The binder covered a largely helical patch on a DUF4442 domain-containing protein, together with neighbouring loops and the edge of a strand. It was a nanobody of 119 residues, numbered here sequentially along the chain rather than by an antibody scheme. All structures and effects on binding below came from computational prediction, and none was measured at the bench.

Target sequence: MSGPVNKLGKLVAKINSSSAPAFLREGALSTAFNAQVKMAGVAGIHVETLTEQKSVVSLKNSFRVQNHIGGVHACGMALLAESASGMVFGMNVRDSHLPLLKSMSMSYVKRAKGDLKAVATLTDAQRDEIAKSDKGEVLVNVVVTDSAGDSPVECEMRWVWVPKRK

Starting nanobody: QVQLVESGGGLVQAGGSLRLSCAASGIIPNIGAMGWYRQAPGKERELVAGIQTNGSRKYYADSVKGRFTISRDNAKNTVYLQMNSLKPEDTAVYYCAAVRVDDGLPMYWGQGTQVTVSS

A model of the two together, with the target as the first chain:
Amino acid sequence: MSGPVNKLGKLVAKINSSSAPAFLREGALSTAFNAQVKMAGVAGIHVETLTEQKSVVSLKNSFRVQNHIGGVHACGMALLAESASGMVFGMNVRDSHLPLLKSMSMSYVKRAKGDLKAVATLTDAQRDEIAKSDKGEVLVNVVVTDSAGDSPVECEMRWVWVPKRK
Amino acid sequence: QVQLVESGGGLVQAGGSLRLSCAASGIIPNIGAMGWYRQAPGKERELVAGIQTNGSRKYYADSVKGRFTISRDNAKNTVYLQMNSLKPEDTAVYYCAAVRVDDGLPMYWGQGTQVTVSS
């Protein structure tokens, strides 16, 4: 029913409709994002799922993102949550508008074990507002889980959209 | 346009080794992943190994784990499949494949190279 609202969404829709195996599609999704966000590429942010409603993003506990004690660095966890929220948000922002992170907060409530996964979602009401209003802000829902299935961080990711300068 | 050219196939005795190469030419940026499929007679193509662009994630089908190794040389835009401990059931045409992020048309295929493993 509703189609892509921007250039990124158009590309992602074609990747998602491909008959290629999931491994290859996820490589394409990850490259589409990491080409835009170089820091995510350096950290190895991996995109499992990306639609207008949802992103599923992971970060492997690799040497390059480890803290002093062998777990994912606190800033790596923040990057993961920011990336997941920014992806699903960015799928909904018209090309005439600029998505910007207004604020993020992170509370590290438990030691993370292994690799991490973030799931970010937008409601239909939020998506409608992003598509219609000339500017605004939204708190994107993000849940981060570790390899043990626990939620080691609680986060708030607040994104805004504003018209591009004419 | 991406063109994929495979090489390195041939006839080999069981237990032997072959190294397949896949060279990509044309528009090389924005390849998200590359991989090797194989197709035995009467069977569908199956992905046996894959590598994502940054090399950090690799895939192997269960039937080839521990025997096959995929690698990539970004300077040459070339993907390799080192096949060790080959078995007669590895006999197939091997195809290089690439997924490109531009235009959302994700699959490019090579022409295939025959691998035959004799008992």

At the start, the nanobody's CDR2 lay against target Phe23, Gly27, His46 and Lys60, while CDR3 reached target Ala20, Leu24, Ala28 and Thr31. Framework residues Tyr37 and Leu47 rested on target Pro21. Each mutant was made from the working design, the best one up to that point, and compared with it. All mutations were in the nanobody.

## Mutant 1: positions 58 and 103

Leucine in place of both Lys58 (CDR2) and Asp103 (CDR3) left predicted binding about where it was. Position 58 only grazed target Phe23 with either side chain. Asp103 had merely brushed target Lys14, whereas Leu103 packed against target Lys10 and Leu11 and made a backbone hydrogen bond to Lys14. The extra contacts brought no clear benefit, and the starting design was kept.

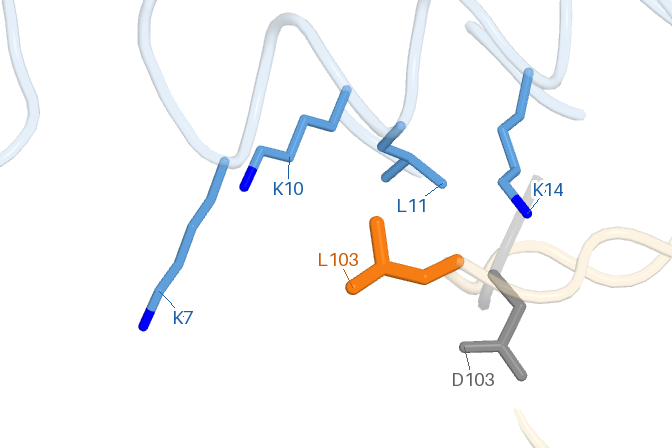
Leucine in place of Asp103 beside target Lys10, Leu11 and Lys14, with the old side chain gray, the new one orange and target residues blue. These views use one predicted model apiece and draw its polar contacts as dashes; a bond that most other predictions lack is treated as absent in the text.

## Mutant 2: position 31

Introduced into CDR1, leucine in place of Ile31 improved the predicted affinity. A faint contact with target Thr31 became a backbone hydrogen bond, although binder Met107 stopped packing on target Ala20. Because the new bond used the backbone, leucine probably helped by letting the loop settle differently. This became the working design.

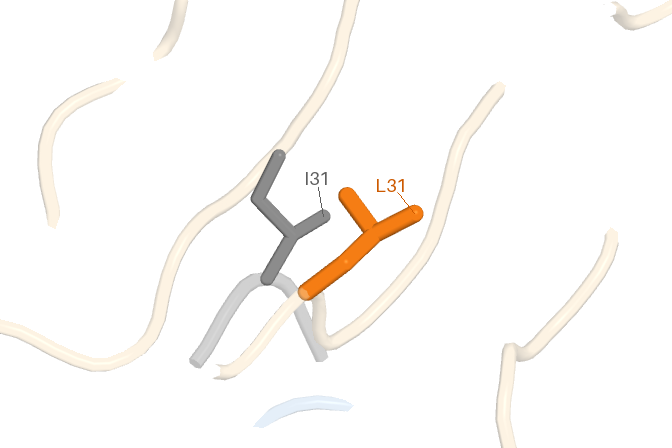
Leucine in place of Ile31, with no target residue near enough to be drawn.

## Mutant 3: positions 102 and 103

With valine in place of Asp102 and glutamine in place of Asp103, modelled binding was far worse. In the working design, Asp103 now formed a salt bridge with target Lys14, and neutral glutamine held no steady contact. Position 102 remained marginal to target Leu11, while binder Leu105 gained packing on Lys14. Losing the charge pair may have mattered, but both CDR3 aspartates went together.

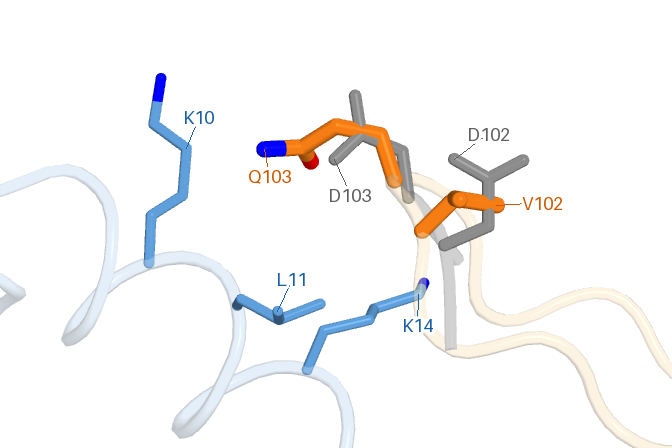
Valine in place of Asp102 and glutamine in place of Asp103, near target Lys10, Leu11 and Lys14.

## Mutant 4: position 32

The variant with aspartate in place of Gly32 performed far worse in prediction than the working design. This CDR1 glycine had sat lightly against target Gly27, Ala28 and Thr31. Aspartate packed on and hydrogen-bonded to that threonine, but binder Leu31 lost its backbone bond to it. A charged side chain probably fitted poorly so close to the helix.

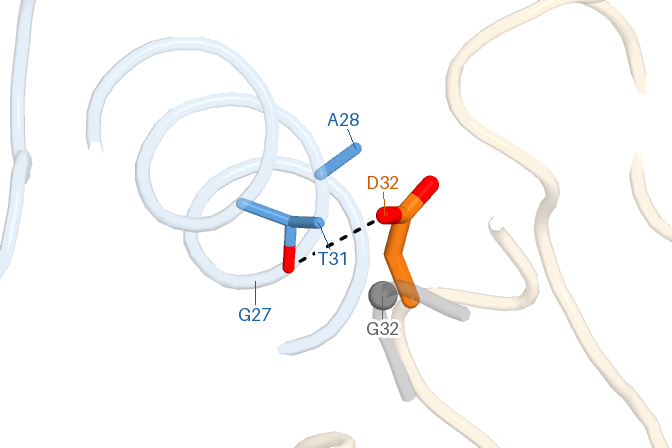
Aspartate in place of Gly32, facing target Gly27, Ala28 and Thr31.

## Mutant 5: positions 105 and 107

Tyrosine in place of Leu105 and valine in place of Met107, both in CDR3, were predicted to make a poorer binder. Leu105 had packed on hydrophobic target Ile15, and tyrosine lay against target Lys14 instead. The shorter Val107 still skimmed target Ala20 but no longer reached Leu24. Reduced hydrophobic contact could explain the decline, through either mutation.

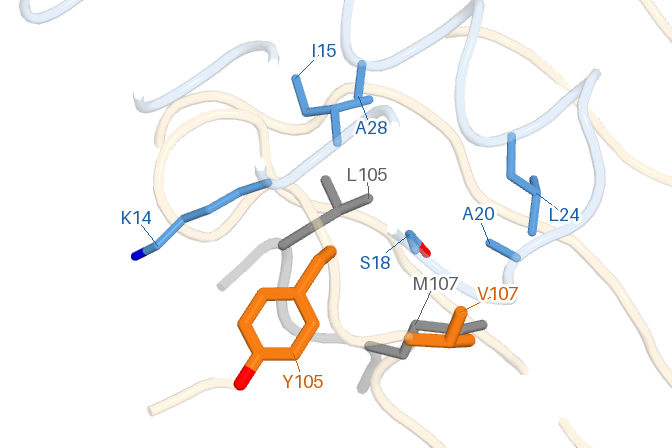
Tyrosine in place of Leu105 and valine in place of Met107, with target Lys14, Ile15, Ala20 and Leu24.

## Mutant 6: positions 51 and 103

Methionine in place of Ile51 and tryptophan in place of Asp103 pushed predicted binding sharply downward. Position 51, in CDR2, stayed at the fringe of target Phe23. Tryptophan exchanged the salt bridge to target Lys14 for a glancing contact, and binder Val101 came off target Leu11. The large ring apparently offered little to replace what was lost.

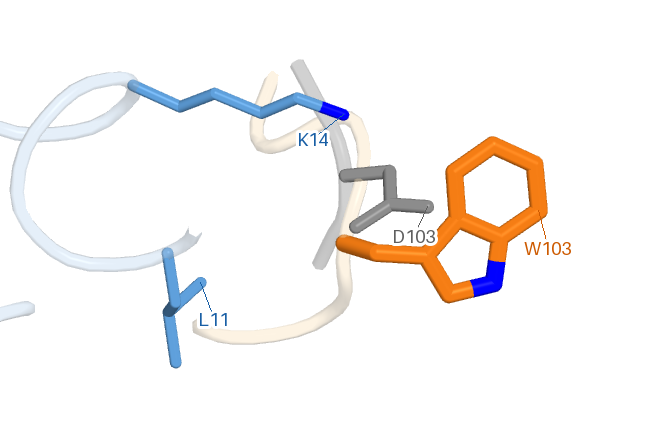
Tryptophan in place of Asp103, near target Leu11 and Lys14.

## Mutant 7: positions 32 and 57

Introduced together, aspartate in place of Gly32 and leucine in place of Arg57 severely compromised the computed affinity. Despite the nearby positive charge of target Lys60, Arg57 in CDR2 had packed on it and on target His46, hydrogen-bonding to His46 and target Ser58. Leucine's side chain cannot make such bonds. The mutant's placement was too uncertain to read contacts from, and Asp32 had already been damaging alone, so the cost of losing arginine remained unknown.

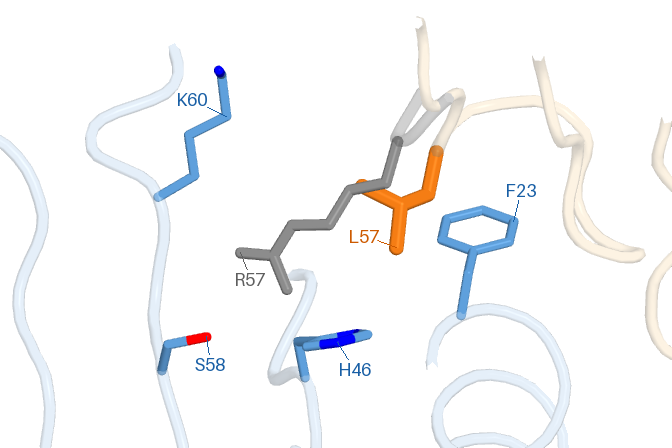
Leucine in place of Arg57, with target Phe23, His46, Ser58 and Lys60.

## Mutant 8: positions 32 and 56

With aspartate in place of Gly32 and leucine in place of Ser56, predicted binding was much worse. Asp32 pressed on target Ala28 and Thr31 and hydrogen-bonded to the latter. Binder Leu31 lost its bond to that threonine, and binder Gln52 lost its bond to the backbone of target Phe23. Leu56, in CDR2, only skirted target Gly44, Lys60 and Ser62, much as serine had skirted Lys60.

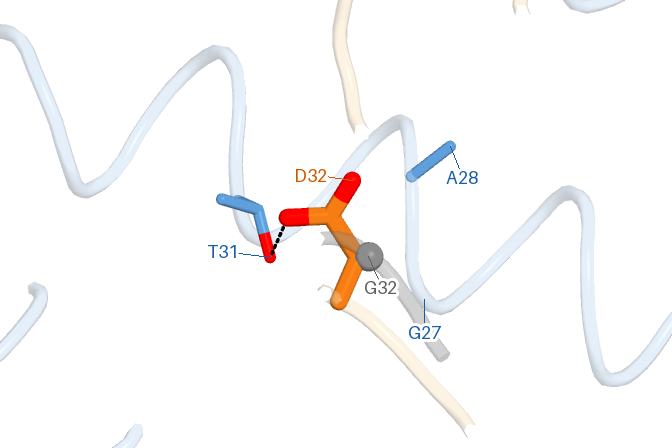
Aspartate in place of Gly32, beside target Gly27, Ala28 and Thr31.

## Mutant 9: positions 59 and 104

The variant with histidine in place of Tyr59 and glutamine in place of Gly104 performed worse than the working design in the model. Position 59, in CDR2, still packed on target Phe23, and position 104, in CDR3, still hardly met target Lys14. Binder Asn54 even gained packing on target Ser30. The contacts did not explain the drop.

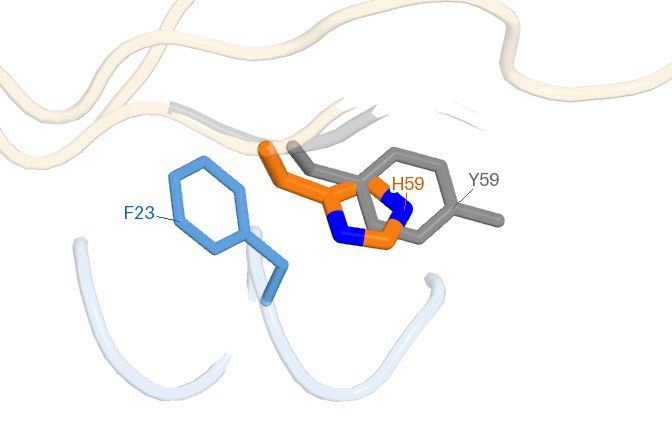
Histidine in place of Tyr59, next to target Phe23.

## Mutant 10: positions 52 and 59

Tyrosine in place of Gln52 and isoleucine in place of Tyr59 were predicted to leave a far poorer binder. Gln52, in CDR2, had hydrogen-bonded to target His46 and the backbone of target Phe23. Tyrosine packed on both, and on target Glu26 and Gly27, but made neither bond. Ile59 kept contact with Phe23, while binder Ala33 and Tyr37 lost target Leu24. New packing appeared elsewhere but seemingly could not replace the polar anchor and the hold on Leu24.

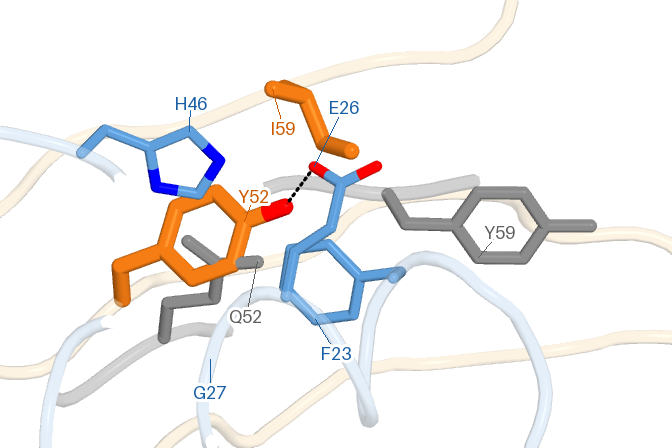
Tyrosine in place of Gln52 and isoleucine in place of Tyr59, with target Phe23, Glu26, Gly27 and His46.

## Mutant 11: positions 31 and 50

Lysine in place of Leu31 and valine in place of Gly50 lowered predicted binding. Lys31 had no lasting target contact. Gly50, in CDR2, had just touched target Phe23, but valine packed on target Pro21 and the nanobody shifted. Binder Tyr37 moved to target Ser19, both it and Ala33 left target Leu24, and Gln52 lost its bond to the target backbone. Added bulk at position 50 may have forced the move.

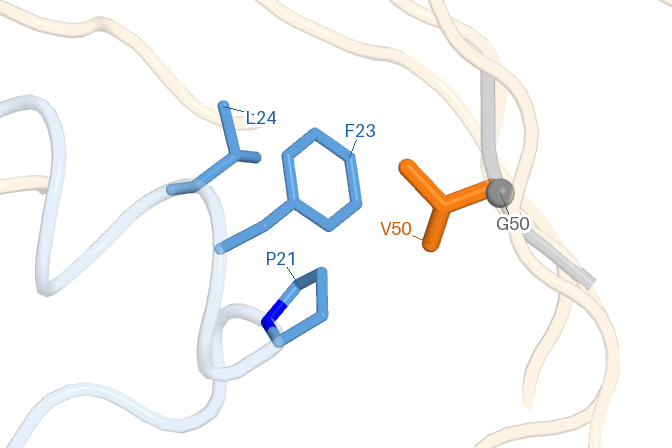
Valine in place of Gly50 near target Pro21, Phe23 and Leu24, with the old binder laid onto the new pose.

## Mutant 12: positions 30 and 54

Introducing glycine in place of Asn30 and serine in place of Asn54 gave a better predicted affinity. Position 30, in CDR1, stayed peripheral to target Thr31. In CDR2, Asn54 had made only loose contacts, whereas Ser54 packed on target Ser30 and hydrogen-bonded to target Asn34. Binder Leu105 also gained target Ser18. The smaller polar side chain plausibly fitted the helix better, though it was not tested alone. Both mutations entered the working design.

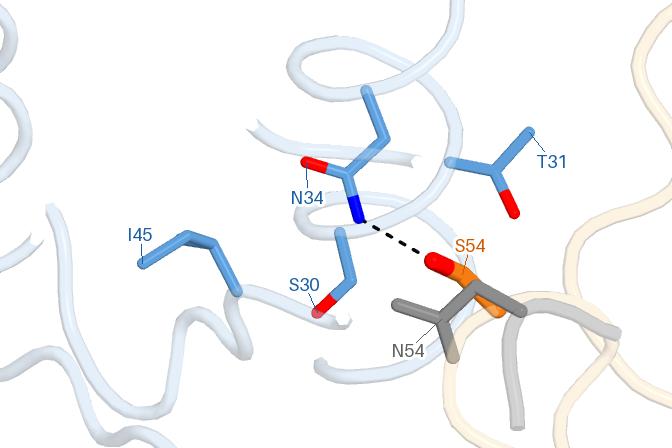
Serine in place of Asn54, with target Ser30, Thr31, Asn34 and Ile45.

## Mutant 13: positions 32 and 101

With aspartate in place of Gly32 and phenylalanine in place of Val101, computed binding was far worse. In CDR3, Val101 had packed on target Leu11, Ala28, Thr31 and Ala32. Phenylalanine gave up the threonine and added target Val12 and Ile15. Asp32 again lay against target Ala28 and Thr31, while binder Leu31 and Gln52 each lost a hydrogen bond. Given the aspartate's earlier showing, this said little about phenylalanine.

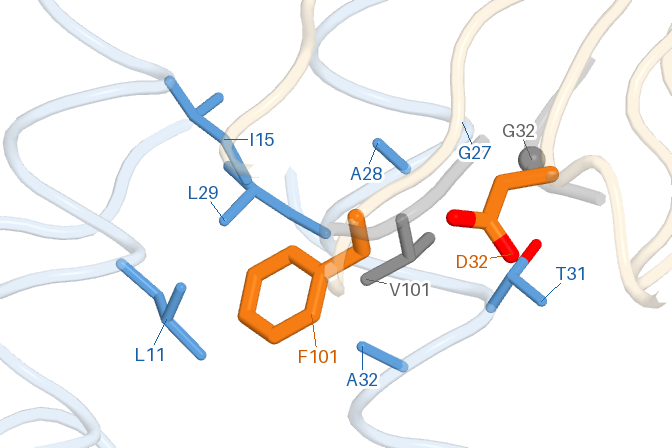
Aspartate in place of Gly32 and phenylalanine in place of Val101, with target Leu11, Ile15, Ala28, Thr31 and Ala32.

## Mutant 14: positions 59 and 103

The variant with threonine in place of Tyr59 and glutamine in place of Asp103 was predicted to perform far below the working design. Thr59 still met target Phe23, though with less surface to offer than a ring. Gln103 lost the salt bridge and packing with target Lys14. A hydrogen bond to target Thr31 passed from binder Leu31 to Thr53. Either mutation could have been responsible.

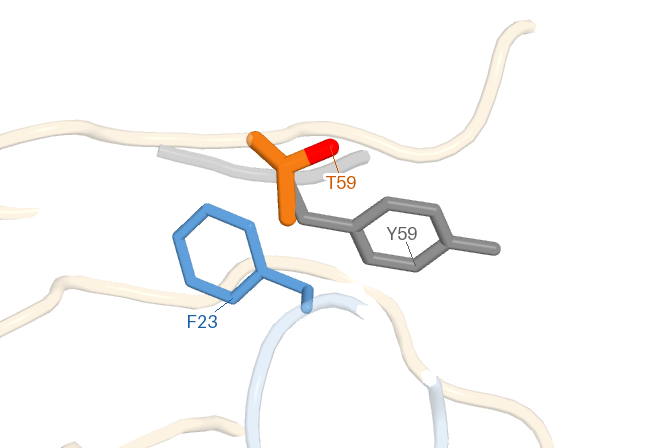
Threonine in place of Tyr59, next to target Phe23.

## Mutant 15: positions 101 and 105

Tyrosine in place of Val101 and phenylalanine in place of Leu105 were predicted to make a better binder. Tyr101 kept target Ala28, Thr31 and Ala32 but released Leu11. Phe105 retained leucine's contacts with target Ile15, Ser18 and Arg25 and added Ala20 and Ala28. Binder Thr53 and Ser54 closed onto target Thr31, with Ser54 gaining a backbone hydrogen bond as Leu31 lost its own. The rings probably covered this small-residue surface more fully, and both were carried forward.

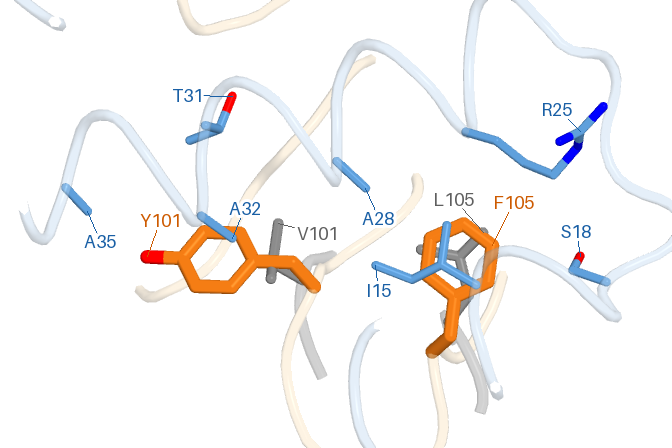
Tyrosine in place of Val101 and phenylalanine in place of Leu105, with target Ile15, Ser18, Arg25, Ala28, Thr31 and Ala32.

## Mutant 16: positions 58 and 103

Isoleucine in place of Lys58 and arginine in place of Asp103 pushed predicted binding upward. Position 58 still only grazed target Phe23. Asp103 had by now lost its salt bridge, so there was none to sacrifice, and arginine found no steady partner either. Binder Ser54 lost its backbone bond to target Thr31. The contacts did not account for the gain, but both mutations joined the working design.

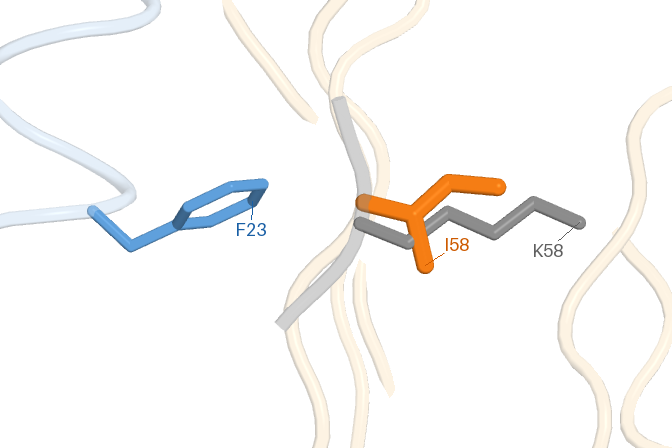
Isoleucine in place of Lys58, near target Phe23.

## Mutant 17: position 101

Introduced alone, phenylalanine in place of Tyr101 roughly conserved the predicted affinity. It kept the packing on target Ala28, Thr31 and Ala32 and added Leu11. The hydroxyl therefore seemed dispensable, with either ring serving. Tyrosine stayed in the working design.

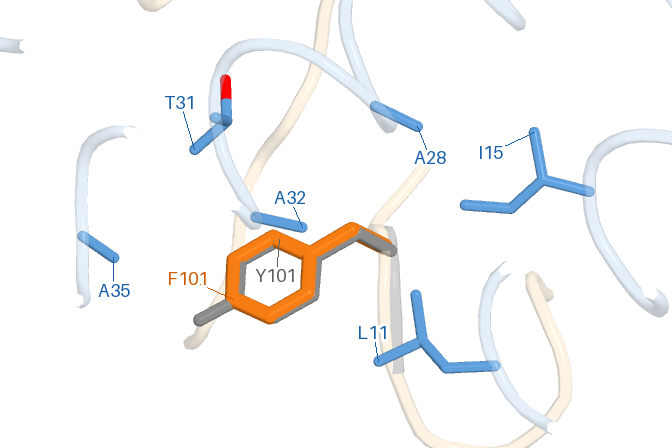
Phenylalanine in place of Tyr101, with target Leu11, Ala28, Thr31 and Ala32.

## Mutant 18: positions 50 and 53

With isoleucine in place of Gly50 and histidine in place of Thr53, modelled binding was far worse. Ile50 packed on target Pro21 and Leu24, His53 lost the CDR2 threonine's contact with target Thr31, and the nanobody adopted a different pose. As with valine, a branched side chain at position 50 may have left too little room for the original fit.

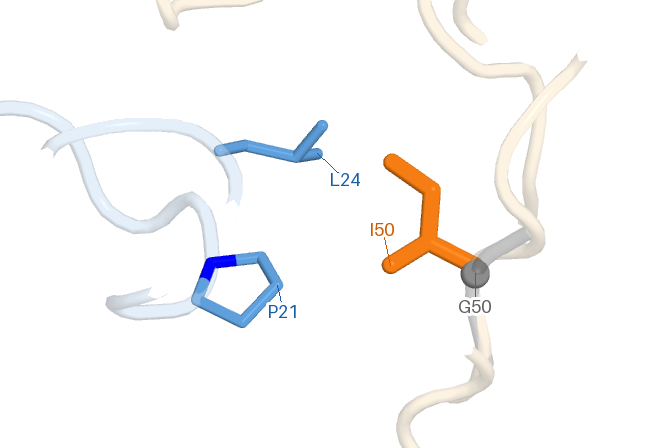
Isoleucine in place of Gly50 near target Pro21 and Leu24, with the old binder laid onto the new pose.

## The final design and the target's preferences

Mutant 16 was the best design overall, with a confidently modelled interface and far better predicted binding than the start. It carried Gly30, Leu31, Ser54, Ile58, Tyr101, Arg103 and Phe105.

Final nanobody: QVQLVESGGGLVQAGGSLRLSCAASGIIPGLGAMGWYRQAPGKERELVAGIQTSGSRIYYADSVKGRFTISRDNAKNTVYLQMNSLKPEDTAVYYCAAVRYDRGFPMYWGQGTQVTVSS

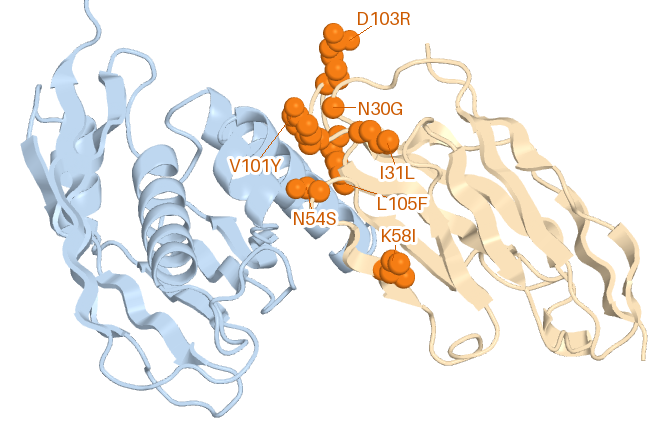
The final complex, with the target pale blue, the binder pale orange and side chains that differ from the start as orange spheres.

The predictions favored hydrophobic cover for target Pro21, Phe23 and Leu24, supplied by binder Ala33, Tyr37, Leu47, Tyr59 and Val99. Beside this, Gln52 and Arg57 provided hydrogen bonds to target His46, and Gln52 another to the Phe23 backbone. Along the helix, the favored combination was a small polar residue at binder position 54 facing target Ser30 and Asn34, tyrosine or phenylalanine at 101 over target Ala28 to Ala32, and phenylalanine at 105 against target Ile15. Leucine was preferred to isoleucine at binder position 31.

The clearest thing to avoid was aspartate in place of Gly32. Mutants that enlarged Gly50 or replaced Gln52, Arg57 or Tyr59 also fared worse in prediction, though always alongside a second mutation. Replacing Asp103 accompanied large losses while it paired with target Lys14, and was tolerated when it did not. Overall, the predictions favored keeping glycine at the close approaches and preserving the CDR2 hydrogen bonds, with aromatic bulk placed in CDR3 at positions 101 and 105.